Nanobody design against a cytosolic protein from Psychroflexus

Target sequence (possibly one domain of the protein): MGLIDKIFGKKETEESQNPSLWKKLTSTDQINVIKDLSKDKKIIIFKHSTRCGISGMVWRQFQSKVKDREDVLYFYVDILAHRDVSDALMHEFQVIHQSPQLIILDNELVVSHASHSAINAIDF

Starting nanobody, numbered sequentially along the chain: QVQLVESGGGLVQAGGSLRLSCAASGRTSSIHAMGWFRQAPGKEREIVGAIILLVDLAYYADSVRGRVTISRDYAQNTVYLQMNSLKPEDTAVYYCAAKLYTGGRLGFRPEEFDYWGQGTQVTVSS

Every structure and binding outcome described here was computed, and none was measured.

1. Against the starting design, L54→A was predicted to leave binding about the same. In CDR2, L54 had packed against target D29 and V33, with a backbone hydrogen bond to Q30. Alanine gave up only D29, and in the shifted pose binder Y101 gained a hydrogen bond to target D36. A large side chain seemed unnecessary here. The starting design remained the current lead.

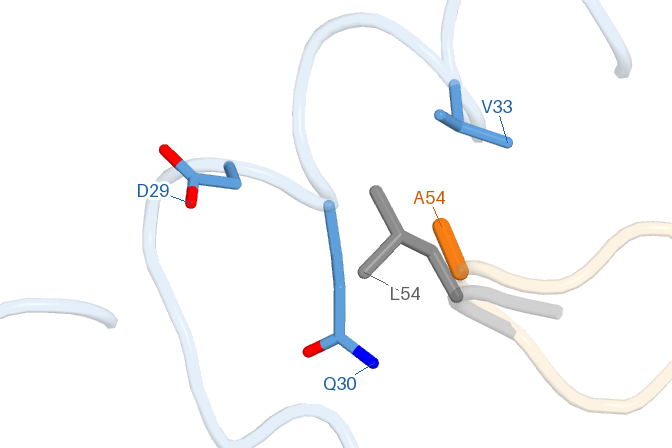
L54→A beside target D29, Q30 and V33, with the old side chain in gray, the new one in orange and target residues in blue. Throughout, dashed lines are the polar contacts of just the one model drawn; the description keeps to bonds found in a majority of the models.

2. For Y59→F with G104→K, the predicted change in binding was negligible. Either aromatic ring at CDR2 position 59 only grazed target L37. In CDR3, G104 had brushed target D36 and K39, and lysine brushed only D36, forming no salt bridge. The pose moved and binder L106 gained a backbone hydrogen bond to D36, but neither mutation was kept.

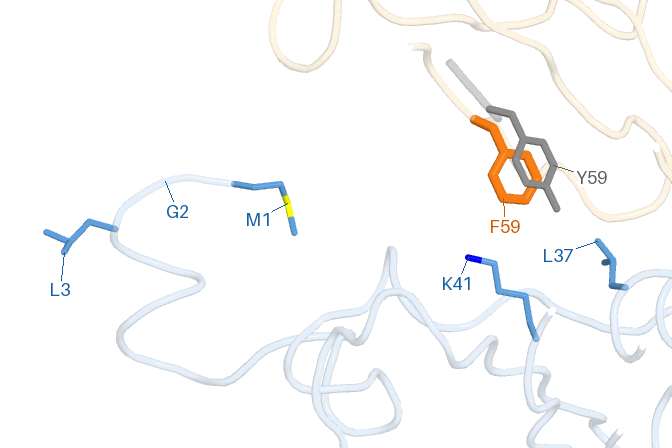
Y59→F with target M1, G2, L3, L37 and K41.

3. L106→M amounted to a neutral change in the predictions. This CDR3 leucine had packed against target L37. Methionine, also nonpolar but more flexible, preserved that contact and added a backbone hydrogen bond to target D40 as the pose shifted. The extra bond brought no evident benefit, and the current lead stood.

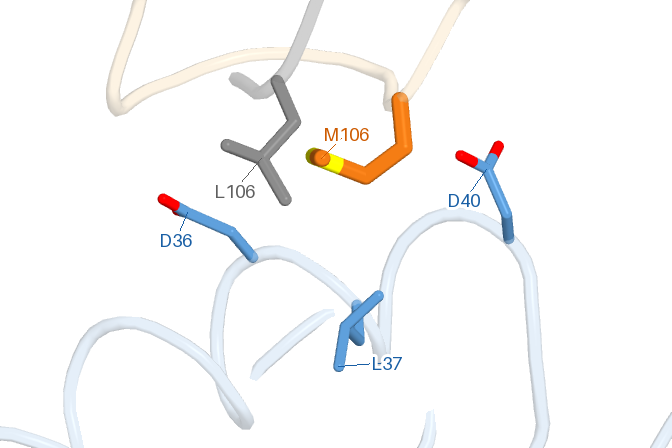
L106→M with target D36, L37 and D40.

4. Under Y59→S, predicted binding was essentially unaffected. Replacing the ring with a small polar side chain removed the faint contact with target L37 and shifted the pose. Together with the earlier phenylalanine, this suggested that Y59 contributed little to the starting interface. Serine was not adopted.

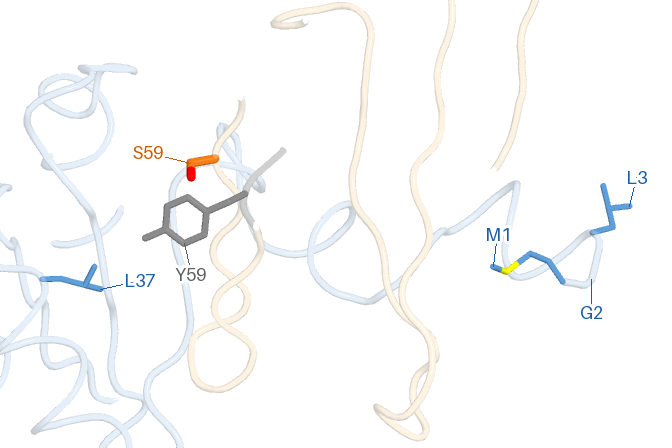
Y59→S with target M1, G2, L3 and L37.

5. Against the current lead, L106→I was predicted to make a better binder. Leucine had packed against target L37 alone, whereas isoleucine also lay against D36, and the adjusted pose let binder Y101 hydrogen-bond to D36. That bond had appeared in candidate 1 without a gain, so it was probably not the whole explanation. Isoleucine branches closer to the backbone than leucine or methionine and may have fitted this helical surface more closely. This candidate became the current lead.

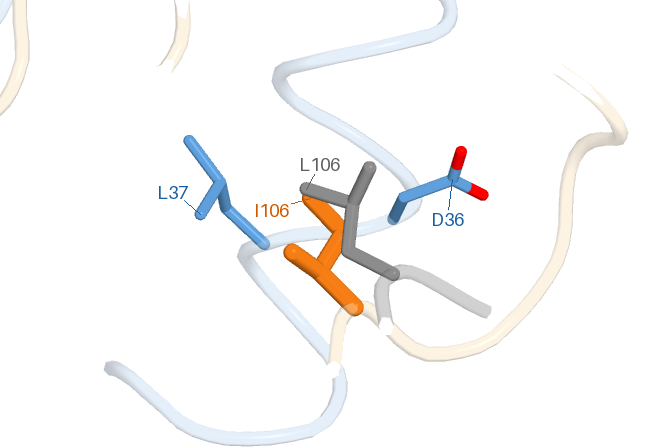
L106→I with target D36 and L37.

6. For Y59→H with Y101→P, the predicted change was a decrease in binding. Histidine lost the slight touch on target L37, while proline, which has no hydroxyl and constrains the backbone, lost Y101's hydrogen bond to target D36. The pose shifted, and binder R105 lost its hydrogen bond to the backbone of target K39. Earlier tolerance at position 59 made the CDR3 proline the likelier cause, though it was not tested alone. Both mutations were dropped.

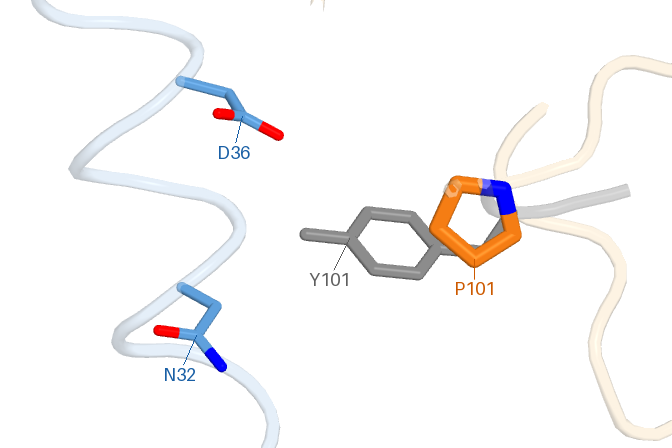
Y101→P with target N32 and D36.

7. L57→R came out as a large predicted setback. This CDR2 leucine had packed against target L37, in a helix, and L73, in a strand. With arginine, the complex could not be modelled with confidence, so the new contacts were unknown. A long, charged side chain was plausibly a poor match for that nonpolar patch, and leucine stayed.

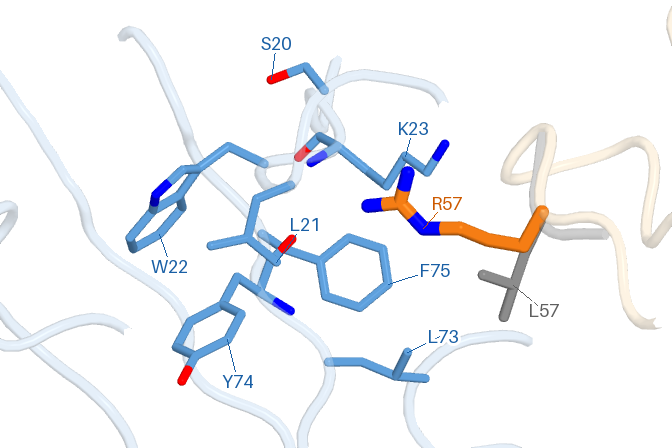
L57→R laid onto the earlier design's pose, near target K23, L73, Y74 and F75.

8. Under V55→N, Y101→D and G104→T together, predicted binding was far worse. In the current lead, V55 of CDR2 packed against target Q30, V33 and F75, Y101 hydrogen-bonded to target D36, and G104 skimmed D36 and K39. No reliable pose emerged for the candidate, which was discarded. Asparagine made a nonpolar contact polar, aspartate could have repelled D36, and threonine added bulk, but their effects could not be separated.

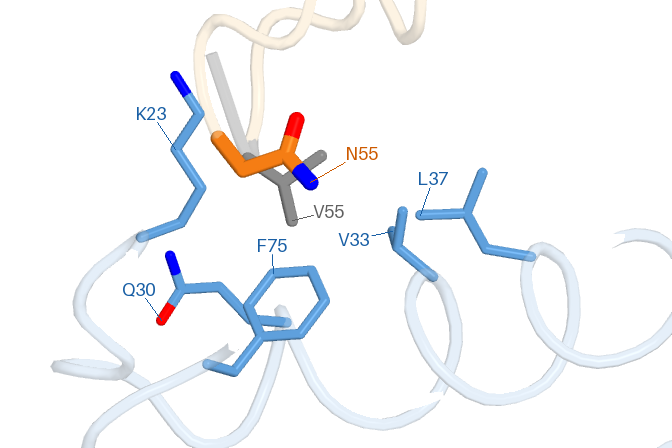
V55→N laid onto the earlier design's pose, near target Q30, V33, L37 and F75.

9. Against the current lead, V55→Y was predicted to make a much poorer binder. Valine had nestled against target Q30, V33 and F75, and with tyrosine the binder's placement became uncertain. An aromatic ring might seem a good partner for F75, but the site probably lacked room for so large a side chain. Valine was retained.

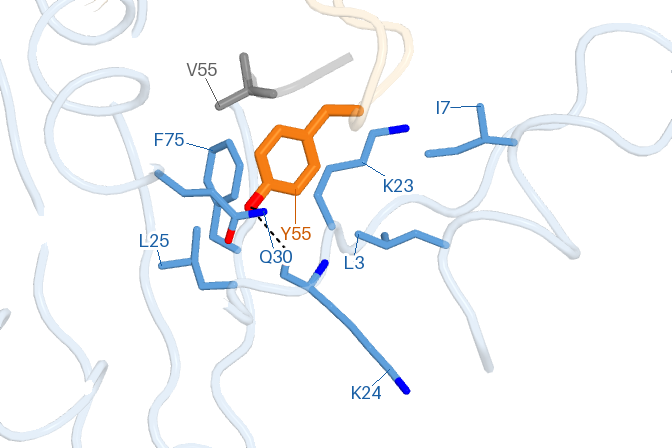
V55→Y with target K23, L25, Q30 and F75 among the surrounding residues.

10. For G104→K alone, the predicted change was a decrease in binding. Lysine only grazed target D36 and lost glycine's light contact with K39. As the pose moved, binder Y101 lost its hydrogen bond to D36, R105 its bond to the K39 backbone, and I106 its packing on D36. The lysine tolerated in candidate 2 thus seemed to disturb CDR3 contacts that the current lead had since acquired. It was not kept.

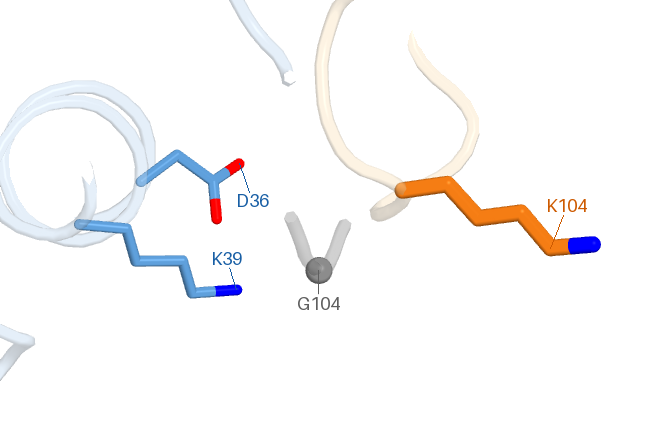
G104→K with target D36 and K39.

11. G107→D emerged as a predicted improvement. This CDR3 glycine had made no steady contact, whereas aspartate packed against target L3 in a shifted pose. No salt bridge accounted for the gain, and a carboxylate is not a natural partner for leucine, so the benefit may have come from restricting a flexible loop. The candidate became the current lead.

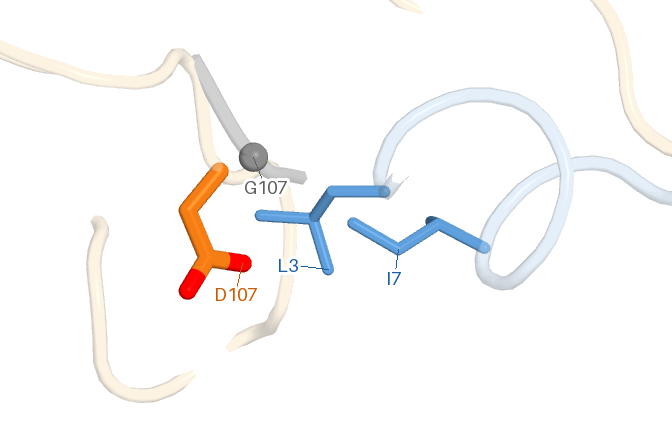
G107→D near target L3 and I7, with the old binder laid onto the new pose.

12. Under G104→R with R105→N, predicted binding was far worse. G104 had by now formed a backbone hydrogen bond to target D36. R105 packed against target L3, K39 and D40, hydrogen-bonded to the K39 backbone and made a salt bridge with D40. The candidate gave no trustworthy pose and was set aside. Asparagine lacks arginine's reach and charge, and a bulky residue at 104 could have distorted the loop, so either mutation might have been responsible.

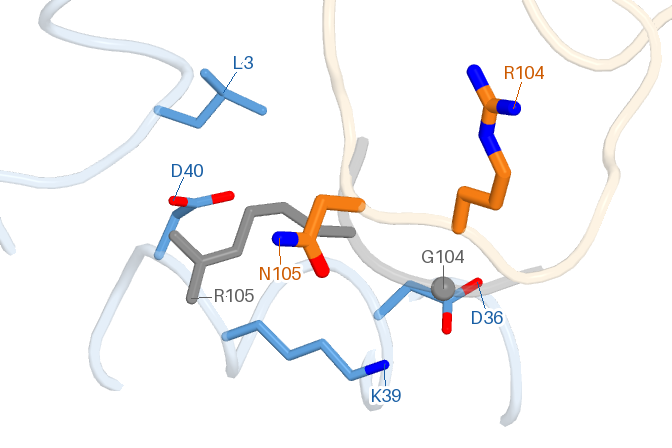
G104→R and R105→N laid onto the earlier design's pose, near target L3, D36, K39 and D40.

13. Against the current lead, E112→D was predicted to make a poorer binder. Neither acid at this CDR3 position had a steady contact with the target. The pose shifted, but the contacts did not explain the loss. Glutamate stayed.

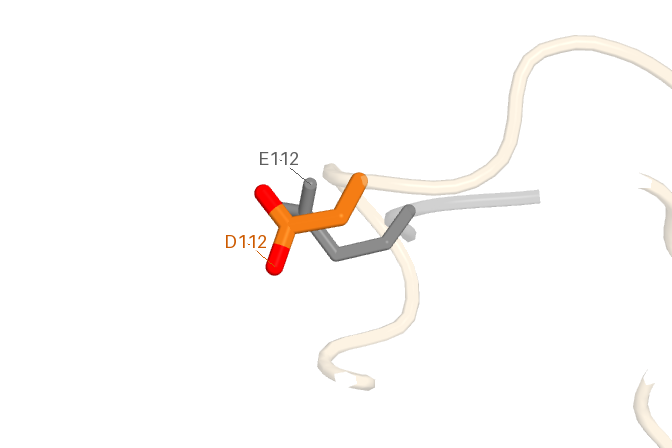
E112→D, with no target residue close enough to be drawn.

14. For A58→R, the predicted change in binding was negligible. The CDR2 alanine had no lasting contact, and arginine brought a positive charge close to target K23, itself positive. Binder D56 meanwhile gained a salt bridge with K23, so repulsion and attraction may have cancelled. The mutation was not carried forward.

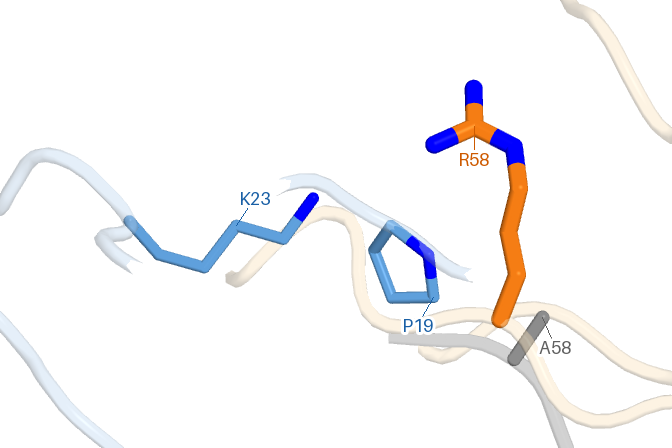
A58→R with target P19 and K23.

15. A33→I with D107→T amounted to a predicted improvement. Binder position 33, in CDR1, made no steady target contact before or after, and threonine gave up aspartate's packing on target L3. In the new pose, binder R65 formed a salt bridge with target E70, and Y101 hydrogen-bonded to the backbone of target N32 and packed against target V33, which binder H32 no longer touched. The gain appeared indirect and could not be assigned to either mutation. Both entered the current lead.

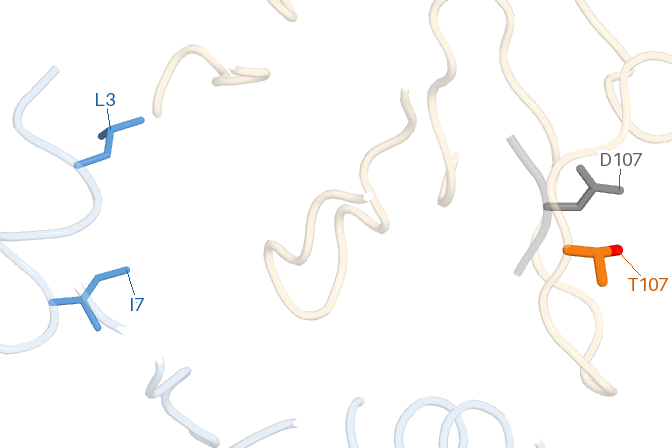
D107→T with target L3 and I7.

16. Under L54→S, D56→E and G103→R together, predicted binding was better. In CDR2, serine shed leucine's packing on target D29, Q30 and V33 but kept the backbone hydrogen bond to Q30, and glutamate kept the one to target K23. In CDR3, G103 had only brushed target D36. Arginine packed against N32, K35 and D36 and formed salt bridges with D36 and E108, despite the like charge of nearby K35.

With the pose shift, binder H32 regained target V33, while Y101 lost its bond to the N32 backbone and its packing on V33 and D36. Arginine's pairing with the acidic residues was a plausible source of the gain, but no candidate isolated it. All three mutations joined the current lead.

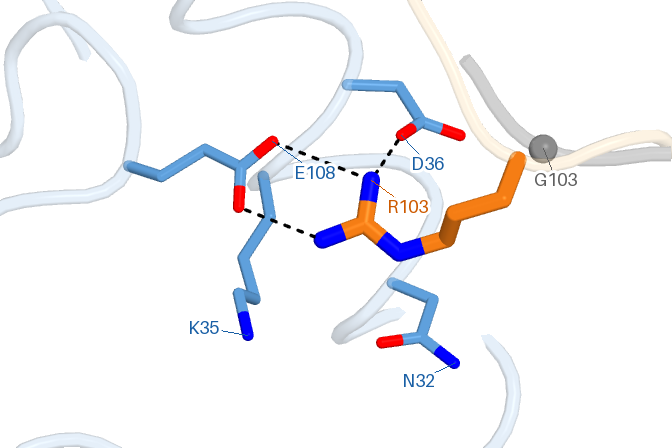
G103→R with target N32, K35, D36 and E108.

17. Against the current lead, V55→S was predicted to make a much poorer binder. Valine still packed against target Q30, V33 and F75, and with serine no dependable pose was found. A small polar side chain probably left that site underfilled. With the tyrosine and asparagine candidates, this suggested a need for both valine's size and its nonpolar character, and valine stayed.

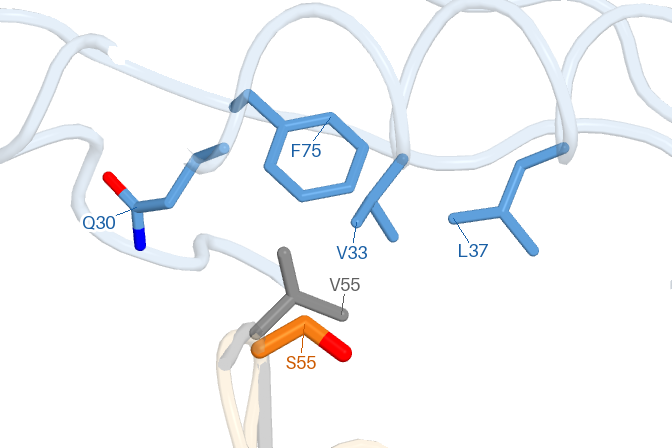
V55→S laid onto the earlier design's pose, near target Q30, V33, L37 and F75.

18. For H32→M with G104→K, the predicted change was a large decrease in binding. In CDR1, H32 had packed against target V33, while G104 made its backbone hydrogen bond to target D36. The candidate could not be placed confidently on the target. Lysine's showing in candidate 10 made it a suspect, though methionine might also have contributed. Neither was kept.

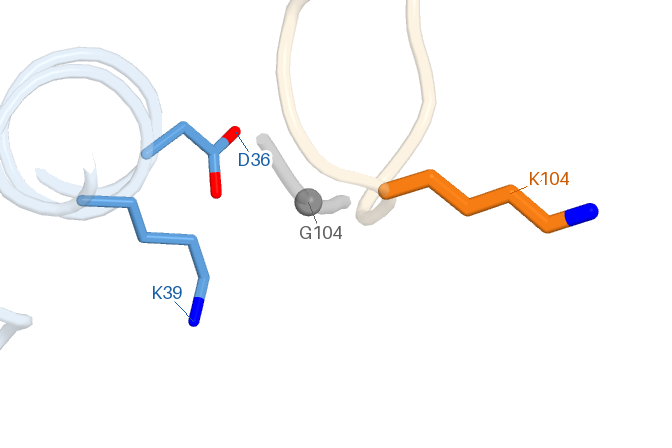
G104→K laid onto the earlier design's pose, near target D36 and K39.

The best design overall was candidate 16, which carried A33→I, L54→S, D56→E, G103→R, L106→I and G107→T. Its interface was modelled with confidence, and it was predicted to bind far better than the starting nanobody.

Final sequence: QVQLVESGGGLVQAGGSLRLSCAASGRTSSIHIMGWFRQAPGKEREIVGAIILSVELAYYADSVRGRVTISRDYAQNTVYLQMNSLKPEDTAVYYCAAKLYTRGRITFRPEEFDYWGQGTQVTVSS

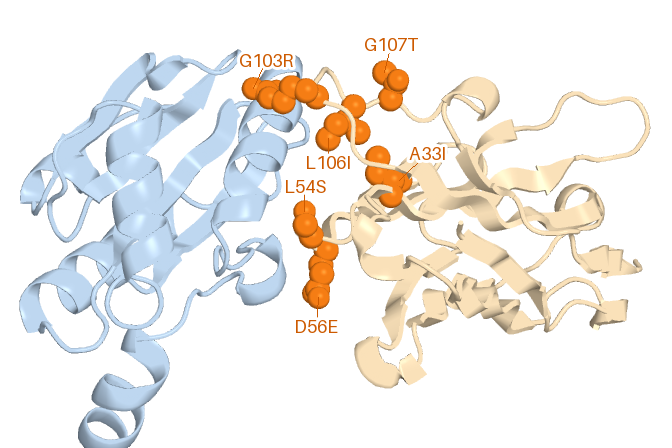
The final complex, with the target in pale blue, the binder in pale orange and side chains that differ from the start as orange spheres.

The predictions favored a binder that covered the target's nonpolar patch with well-fitted aliphatic side chains: V55 against target Q30, V33 and F75, L57 against L37 and L73, and I106 against D36 and L37. Binder H32 added packing on V33. Positions 54 and 56 bonded to target Q30 and K23 through the backbone and appeared less demanding about their side chains.

At the target's acidic residues, the favored design offered long, positive side chains and hydrogen bonds. Binder R103 paired with target D36 and E108, R105 paired with D40, and both Y101 and the backbone of G104 bonded to D36, although these residues' separate contributions were mostly untested.

The predictions argued against bulky or polar residues at binder position 55, arginine at 57, shortening E112, and replacing G104 once CDR3 had settled against D36. Candidates that replaced Y101 or R105 also fared worse, though always alongside other mutations. Added positive charge appeared useful where it could reach an acidic partner, and brought no predicted gain beside target K23.